# Replacements in a minibinder against TsaC1/TsaC2

The target is 4-formylbenzenesulfonate dehydrogenase TsaC1/TsaC2.

Target sequence: MSQQSTIVIAGHAAGFGDALQERFEIGGYHVASVSRHGDKRWATDLRDPLAVARLFDKLDHDAPPVAGVVHNAMQFHRQPFMQTTAQTLQEVWQSMVMTAFNVSQQAVTRLQRQGGGSLLFSGASGSLRAGPQFSAFSSAKFALRGLCQALVREHSHEGIHVAHVIVDGLIHSERTTQRFAQADVAHMIEPSDLAEQYWQLFHQPRSVWTHELDVRPMAADA

Starting binder: HDDDDDDEEVNQELYQLYTELFRLKQSGDGDDDEIQKYINMILNILEENGDEDLAEDHFPYFI

Backbone model:
């Protein structure tokens, strides 16, 4: 009888999302990678709480028990504040905060029944510091960080590990190598190395849970 | 093809800007305003050259 569990990757960022999926599959998990346009089995608009509920009901029926979620939904937006509409702000917030809220509610319900599991959330440098033109993007990232802190405090005693990962670096890929000279590859974040950090967080012993991790590439020469 | 030569100039400019941005962030001494200036200079170049995929998919973590 299989003892396999499911990891839900909510929001598939190309490259890093692939590396996350690969790492957890190698580790023996079934991976449900969720986006609107990806794998048709799990395609879901995560902004819609009813769609998310149906996704998790389907996972209950069609997949091994959910052991956790990696929320990696990202909605880039850069625009001068006075040109940014309220509708745009709402859309960016929906994509990065509402999706996290919806997925977390469904996941927590299942993790409570199982006596624990993990919820990992991808942040950015803009989770800690907002720059010009990033009022929509960074306000959403700050809000996501706030949601994570609340979830830690409400659900840690239930065996649910909640962690927020501040990723502060350029993700290495063929595209980034094409545009940012090959000499700087060692100063980029390798997706497989980053995925290994998420894997390690997922398997941390309960006595030493990380609540927030700040990762960046090795510094250049002094 | 003329596009190859233009790409080299763009790549060189991006390299110089990225190198400064990376140095400022890793030093811990970087002024937030100066860091944000370099971020926006890089993003302007990416947008001008039709590289919105980089701006949207790979660079947002660094913002």
């Amino acid at each position: 009888m299989s003892q396999q569990s499911t990891i839900v990757i909510a929001g598939h960022a190309a490259g890093f999302g692939d590396a996350l999926q690969e790492r957890f599959e190698i580790g023996g998990y079934h991976v449900a990678s969720v986006s609107r346009h990806g794998d048709k089995r799990w395609a879901t608009d995560l902004r819609d709480p009813l769609a998310v509920a149906r996704l998790f009901d389907k996972l209950d029926h069609d997949a091994p028990p959910v052991a956790g979620v990696v929320h990696n939904a990202m909605q880039f937006h850069r625009q001068p504040f006075m040109q940014t509409t309220a509708q745009t702000l709402q859309e960016v917030w929906q994509s990065m905060v509402m999706t996290a809220f919806n997925v977390s509610q469904q996941a927590v319900t299942r993790l409570q029944r199982q006596g624990g599991g993990s919820l990992l959330f991808s942040g950015a440098s803009g989770s800690l510091r907002a720059g010009p033109q990033f009022s929509a993007f960074s306000s959403a990232k700050f809000a996501l960080r706030g949601l994570c802190q609340a979830l830690v405090r409400e659900h840690s005693h239930e065996g649910i590990h909640v962690a927020h990962v501040i990723v502060d670096g350029l993700i290495h890929s063929e595209r980034t190598t094409q545009r940012f000279a090959q000499a700087d590859v060692a100063h980029m974040i390798e997706p497989s190395d980053l995925a290994e950090q998420y894997w390690q967080l997922f398997h941390q012993p309960r006595s030493v849970w990380t609540h927030e991790l700040d990762v960046r590439p090795m510094a250049a020469d002094a | 093809h003329d596009d190859d030569d233009d790409d080299e100039e763009v790549n060189q400019e991006l390299y110089q800007l990225y190198t400064e941005l990376f140095r400022l962030k890793q030093s811990g001494d970087g002024d937030d305003d100066e860091i944000q200036k370099y971020i926006n200079m890089i993003l302007n170049i990416l947008e001008e050259n039709g590289d919105e995929d980089l701006a949207e998919d790979h660079f947002p973590y660094f913002i």

Every structure and binding outcome here is computed, and none comes from an assay.

## Trial 1: N11L+L54Y+F59W

Problem: Our reference, the best design so far, is the starting binder. With N11L+L54Y+F59W, is binding tightened or loosened?

Solution: Greatly loosened, by prediction. In the reference, binder N11 hydrogen-bonds to target R179 and the Q178 backbone, L54 rests against target R175, T176 and R179, and F59 meets target L170. Leucine cannot make those hydrogen bonds, and the larger rings may crowd the interface. The variant has no reliable pose, however, and we cannot apportion blame.

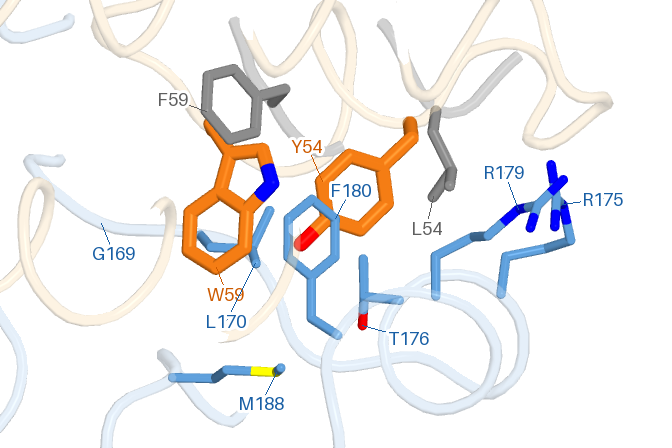
F59W and L54Y overlaid on the reference pose near target L170, R175, T176 and R179, with old side chains gray, new ones orange and target residues blue. Dashes in these pictures mark polar contacts in a single prediction; a bond that most other predictions lack is treated as absent in the text.

## Trial 2: Y18Q+K25I+A55E

Problem: Would Y18Q+K25I+A55E be a step backward for this binder?

Solution: Yes, predicted binding worsens sharply, and the pose becomes uncertain. Binder Y18 had covered target L170 and F180, while K25 had a salt bridge to target D168 and a hydrogen bond to S125. Losing that ring and charge plausibly matters more than changing binder A55, which only grazed target F76.

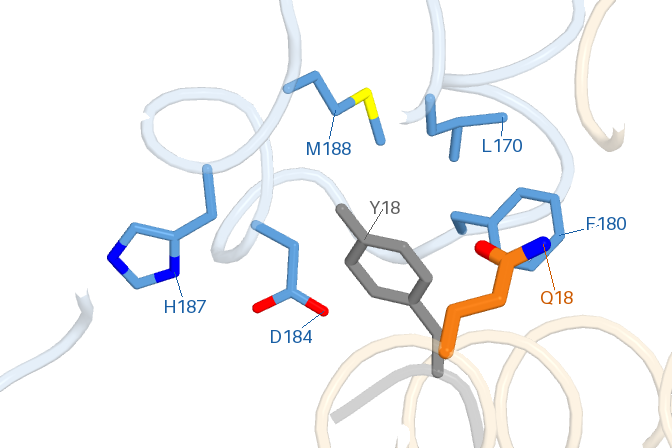
Y18Q overlaid on the reference pose beside target L170, F180 and H187.

## Trial 3: L54Q

Problem: Which better describes the L54Q variant: a stronger binder than the reference, or a weaker one?

Solution: A much weaker one in the prediction, with no dependable placement. Binder L54 had nestled against target R175, T176 and R179. Arginine has a hydrocarbon stem beneath its charged tip, so this seemingly polar patch probably suits leucine better than an amide.

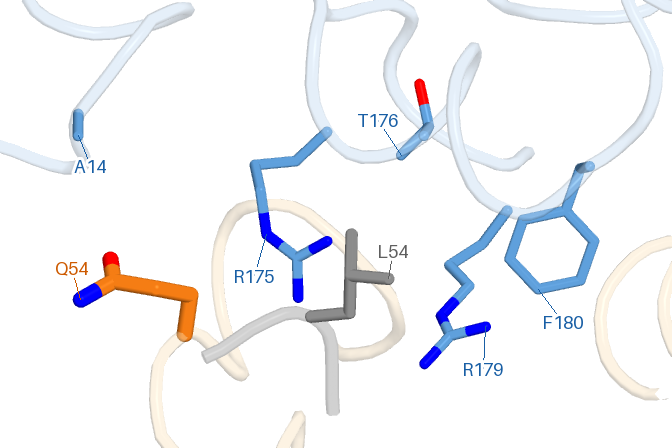
L54Q overlaid on the reference pose among target R175, T176 and R179.

## Trial 4: L14D+F22Y

Problem: Does the L14D+F22Y variant bind more tightly than the reference does?

Solution: No, it is predicted to bind far less tightly. Binder L14 had leaned on target R179 and F180, and F22 on target H187, P217, A219 and A220. Burying a carboxylate or an added hydroxyl could be costly, though the pose is too uncertain to show either.

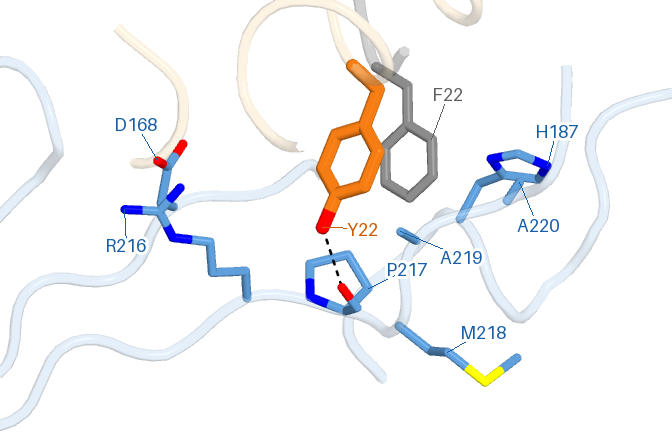
F22Y with target H187, P217, A219 and A220.

## Trial 5: L14Y+L54D+Y61M

Problem: Is the L14Y+L54D+Y61M variant an improvement over the reference?

Solution: No, it is a large predicted step backward, without a trustworthy pose. Both binder leucines touching target R179 change. So does binder Y61, which had hydrogen-bonded to target N72 and fitted against M74, V167 and I171. Trial 3 makes L54D a suspect, but all three may contribute.

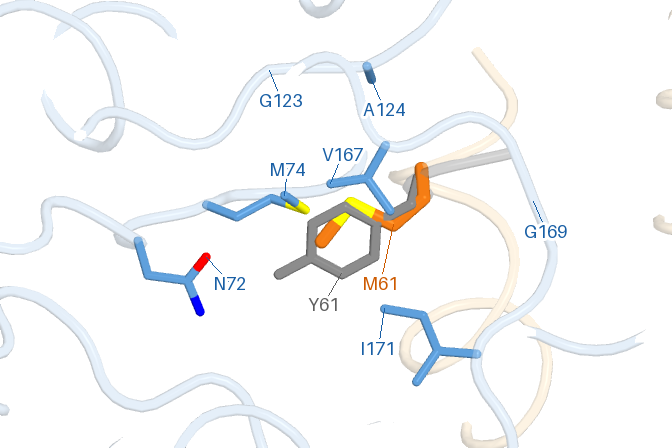
Y61M with target N72, M74, V167 and I171.

## Trial 6: K25E

Problem: With K25E, is binding to the target tightened or loosened?

Solution: Loosened a great deal, as modelled, and the binder's position is unresolved. Binder K25 had bonded to target S125 and D168 despite the like charge of target R129 nearby. Glutamate might suit R129, but it would repel D168, apparently the more important partner.

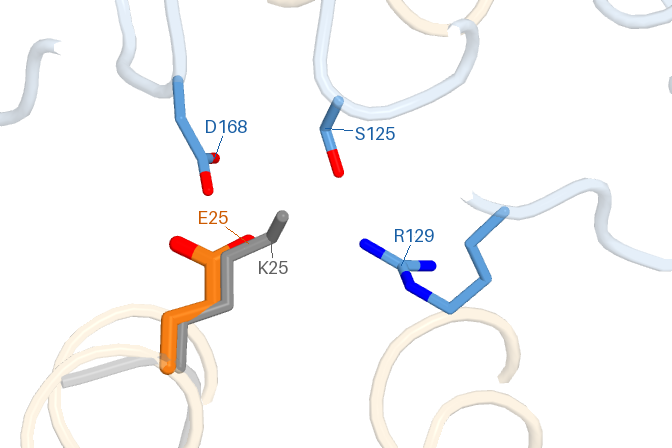
K25E overlaid on the reference pose near target S125, R129 and D168.

## Trial 7: N11Q+Q26F+N49Y

Problem: Would N11Q+Q26F+N49Y set this binder back?

Solution: Yes, computed binding worsens. Binder Q11 keeps the hydrogen bond to the target's Q178 backbone but drops the one to R179. Binder F26 gives up a hydrogen bond to the target's A220 backbone and lies against D168 and R216, while binder Y49 finds no lasting partner. The new packing seemingly fails to repay the lost bonds.

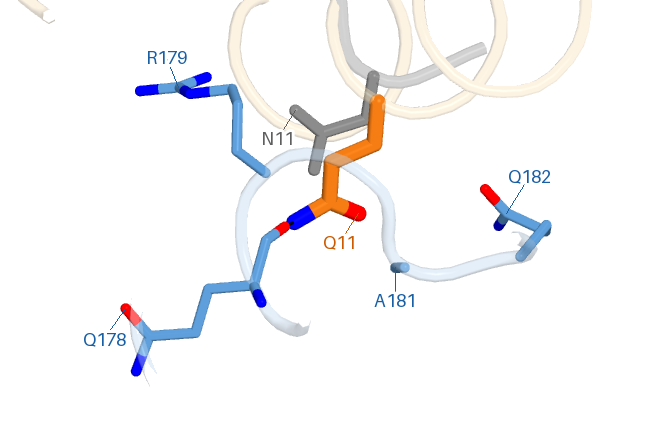
N11Q with target Q178, R179 and A181.

## Trial 8: I42V

Problem: Is the I42V variant a stronger binder than the reference, or a weaker one?

Solution: Neither; it is predicted to bind about equally. Binder I42 touches target F180, which the shorter valine scarcely reaches. That contact seems to contribute little, and the reference keeps isoleucine.

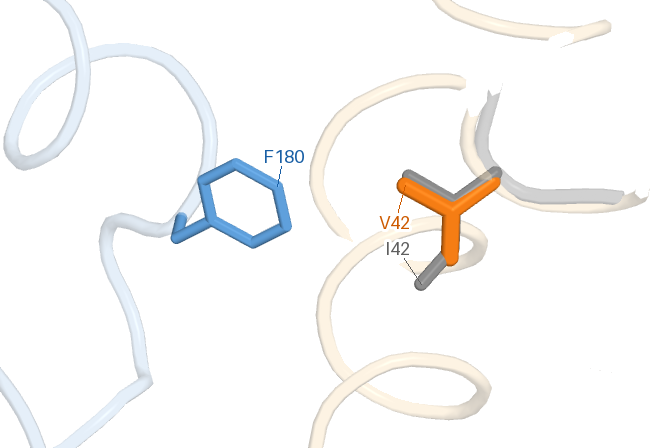
I42V beside target F180.

## Trial 9: V10D+L14G+L43F

Problem: Does the V10D+L14G+L43F variant hold the target more tightly than the reference does?

Solution: No, less tightly by prediction, and in no well-defined pose. Binder V10 had only brushed target R179. Glycine removes the binder's L14 side chain from target R179 and F180 and may weaken the first helix. Phenylalanine may also fit poorly where binder L43 met target F76 and R78.

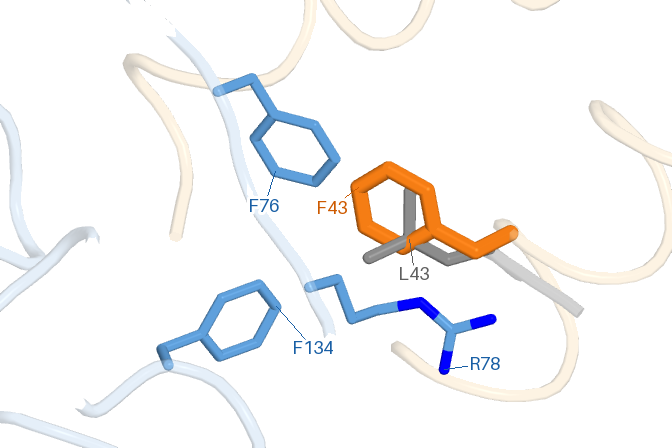
L43F with target F76, R78 and F134.

## Trial 10: L14W

Problem: Does L14W improve on the reference for binding the target?

Solution: No, it is a predicted step backward. Tryptophan is hydrophobic too, but may be too bulky for leucine's place against target R179 and F180; no reliable pose confirms this. Together with the aspartate, tyrosine and glycine variants, it suggests that binder position 14 prefers a medium-sized nonpolar side chain.

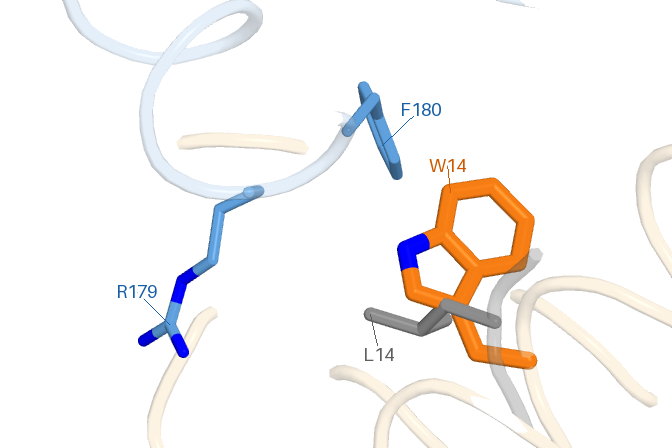
L14W beside target R179 and F180.

## Trial 11: Q26L

Problem: With Q26L, does binding tighten or loosen?

Solution: It loosens, according to the prediction. Leucine touches target R216 and A219 but loses glutamine's hydrogen bond to the A220 backbone. Binder F22 also slips away from target H187 and A220, and new backbone bonds from binder F62 and I63 to target S125 do not compensate. As with Q26F, a polar tip seems worth more here than nonpolar surface.

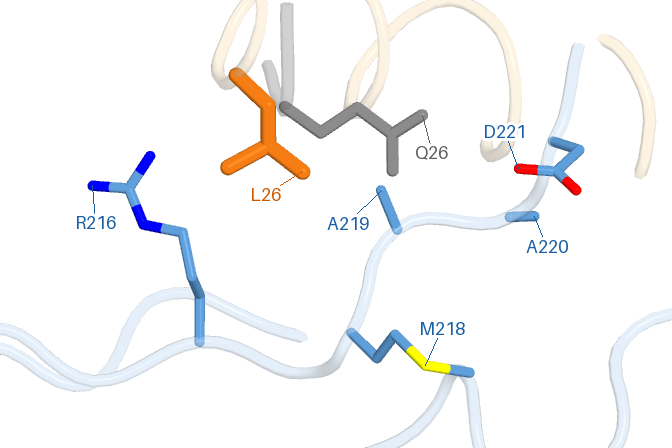
Q26L with target R216, A219 and A220.

## Trial 12: F22M+K25Q+N44D

Problem: Would F22M+K25Q+N44D be a step backward?

Solution: Yes, modelled binding worsens greatly, leaving no credible pose. The binder loses its F22 ring near target P217 and the K25 charge that paired with target D168. Binder N44 had hydrogen-bonded to target R78, which aspartate could still do, so the other two replacements are likelier causes.

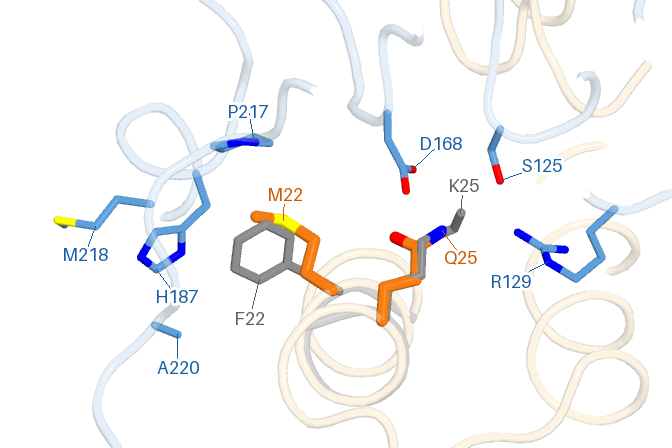
F22M and K25Q overlaid on the reference pose near target S125, D168, H187 and P217.

## Trial 13: N40H

Problem: Which better describes the N40H variant: stronger than the reference, or weaker?

Solution: A stronger binder, by prediction. Binder N40 had hydrogen-bonded to target R78 and Q133. Histidine keeps the R78 bond, trades the other for one to the target's P132 backbone, and lays its ring against R78, Q133 and F134. Binder H58 also gains a backbone hydrogen bond with target I171. Adding surface while still hydrogen-bonding probably explains the gain, and N40H joins the reference.

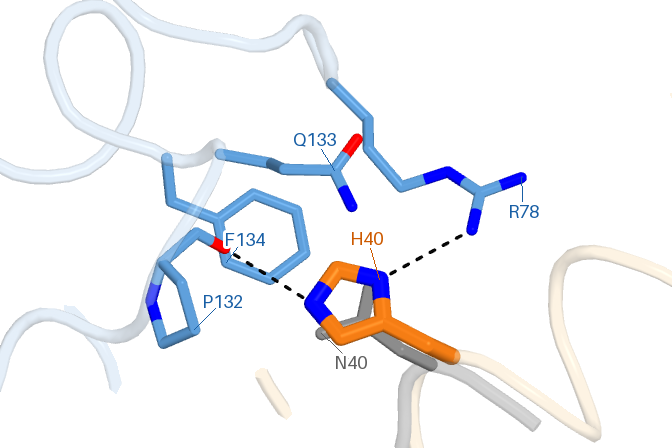
N40H with target R78, P132, Q133 and F134.

## Trial 14: Y18L+F22V+I63S

Problem: Does adding Y18L+F22V+I63S give tighter binding than the new reference has?

Solution: No, predicted binding is far looser, and the placement is unreliable. Binder Y18 and F22 had spread their rings over target residues including L170, F180, H187 and P217. Binder I63 had sat against target F76, F134 and F137. All three side chains shrink, and polar serine is probably a poor match for that aromatic cluster.

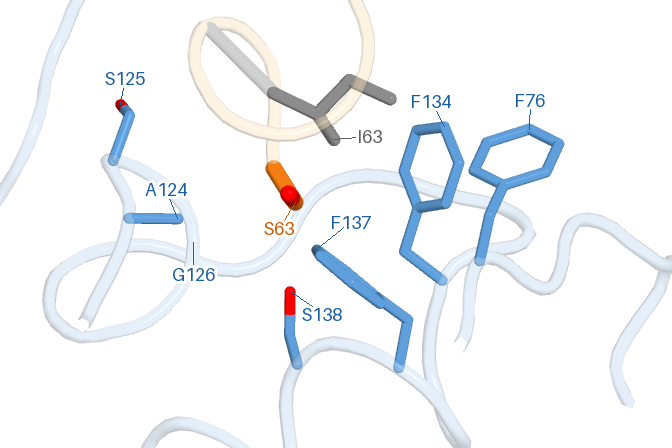
I63S overlaid on the reference pose among target F76, F134 and F137.

## Trial 15: Q36Y+D57N+F62M

Problem: Is the Q36Y+D57N+F62M variant an improvement over the reference?

Solution: Yes, a predicted improvement. Binder Q36 had touched target G131 and P132; tyrosine also covers A130 and F134 and hydrogen-bonds to the G131 backbone. Binder N57 settles against target A14, and M62 meets target G169 and L170 where phenylalanine met D168 and G169. Some polar contacts disappear, including binder H58's bond to target S173. The tyrosine is an appealing explanation, but it is never tested alone. All three replacements enter the reference.

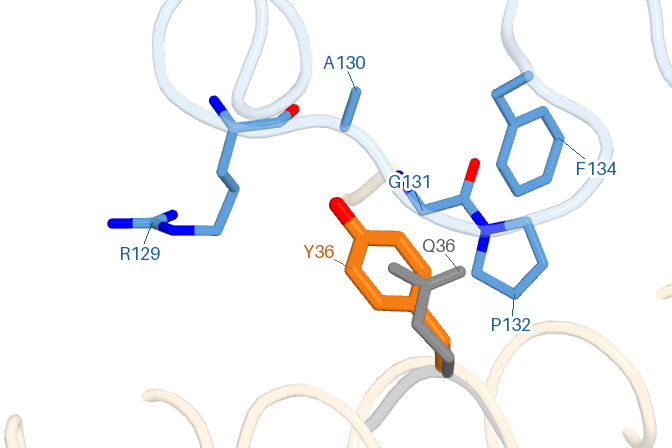
Q36Y with target A130, G131, P132 and F134.

## Trial 16: H58D+I63V

Problem: With H58D+I63V, is binding tightened or loosened?

Solution: Tightened, as computed. Binder D58 keeps the backbone bond with target I171, restores a hydrogen bond to S173 and adds a salt bridge to R175, although binder D51 loses its own bridge to that arginine. Binder V63 still reaches target F76, F134 and F137. Aspartate's polar contacts may drive the gain, but the replacements are only tested together, and both are kept.

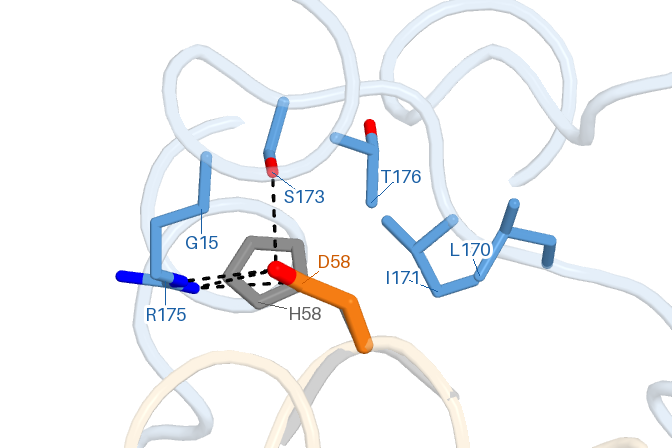
H58D with target I171, S173, R175 and T176.

## The resulting design

The best design overall carries Q36Y+N40H+D57N+H58D+F62M+I63V. It is predicted to bind far better than the starting binder, with a confidently modelled interface.

Final sequence: HDDDDDDEEVNQELYQLYTELFRLKQSGDGDDDEIYKYIHMILNILEENGDEDLAENDFPYMV

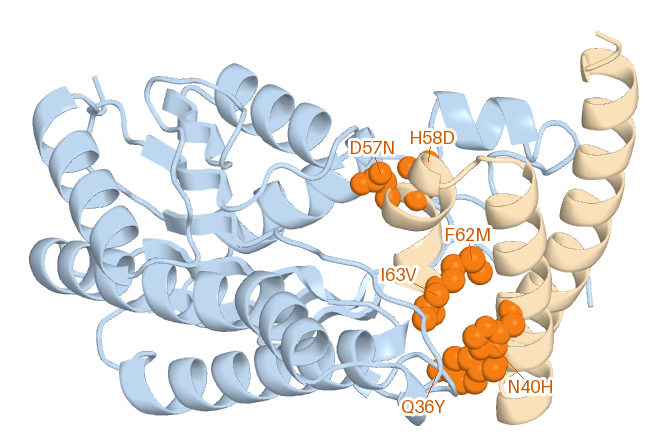
The whole final complex, with the target pale blue, the binder pale orange and side chains that differ from the start as orange spheres.

## What this target wants from a binder

The predictions favor leucines at binder positions 14 and 54, against target R179 and F180, and lysine at 25, paired with target D168. They also favor glutamine at 26, which bonds to the target's A220 backbone. Single replacements support each of these preferences. The binder's aromatic Y18, F22, F59 and Y61 and its hydrogen-bonding N11 look worth keeping too, though that evidence comes only from combined replacements.

Along the target's loop from A130 to F134, the predictions favor rings that can also hydrogen-bond: histidine at binder position 40 and, less certainly, tyrosine at 36. Aspartate at 58 appears to suit target S173 and R175, while a branched nonpolar residue at 63 suits target F76, F134 and F137. Binder N57 and M62 accompany a gain without proof of their own worth, and position 42 accepts isoleucine or valine.

The predictions argue against reversing the charge at binder position 25, making 54 polar, enlarging 14, or trading the hydrogen bond at 26 for nonpolar bulk. The favored variants preserve these anchors and add contacts around them.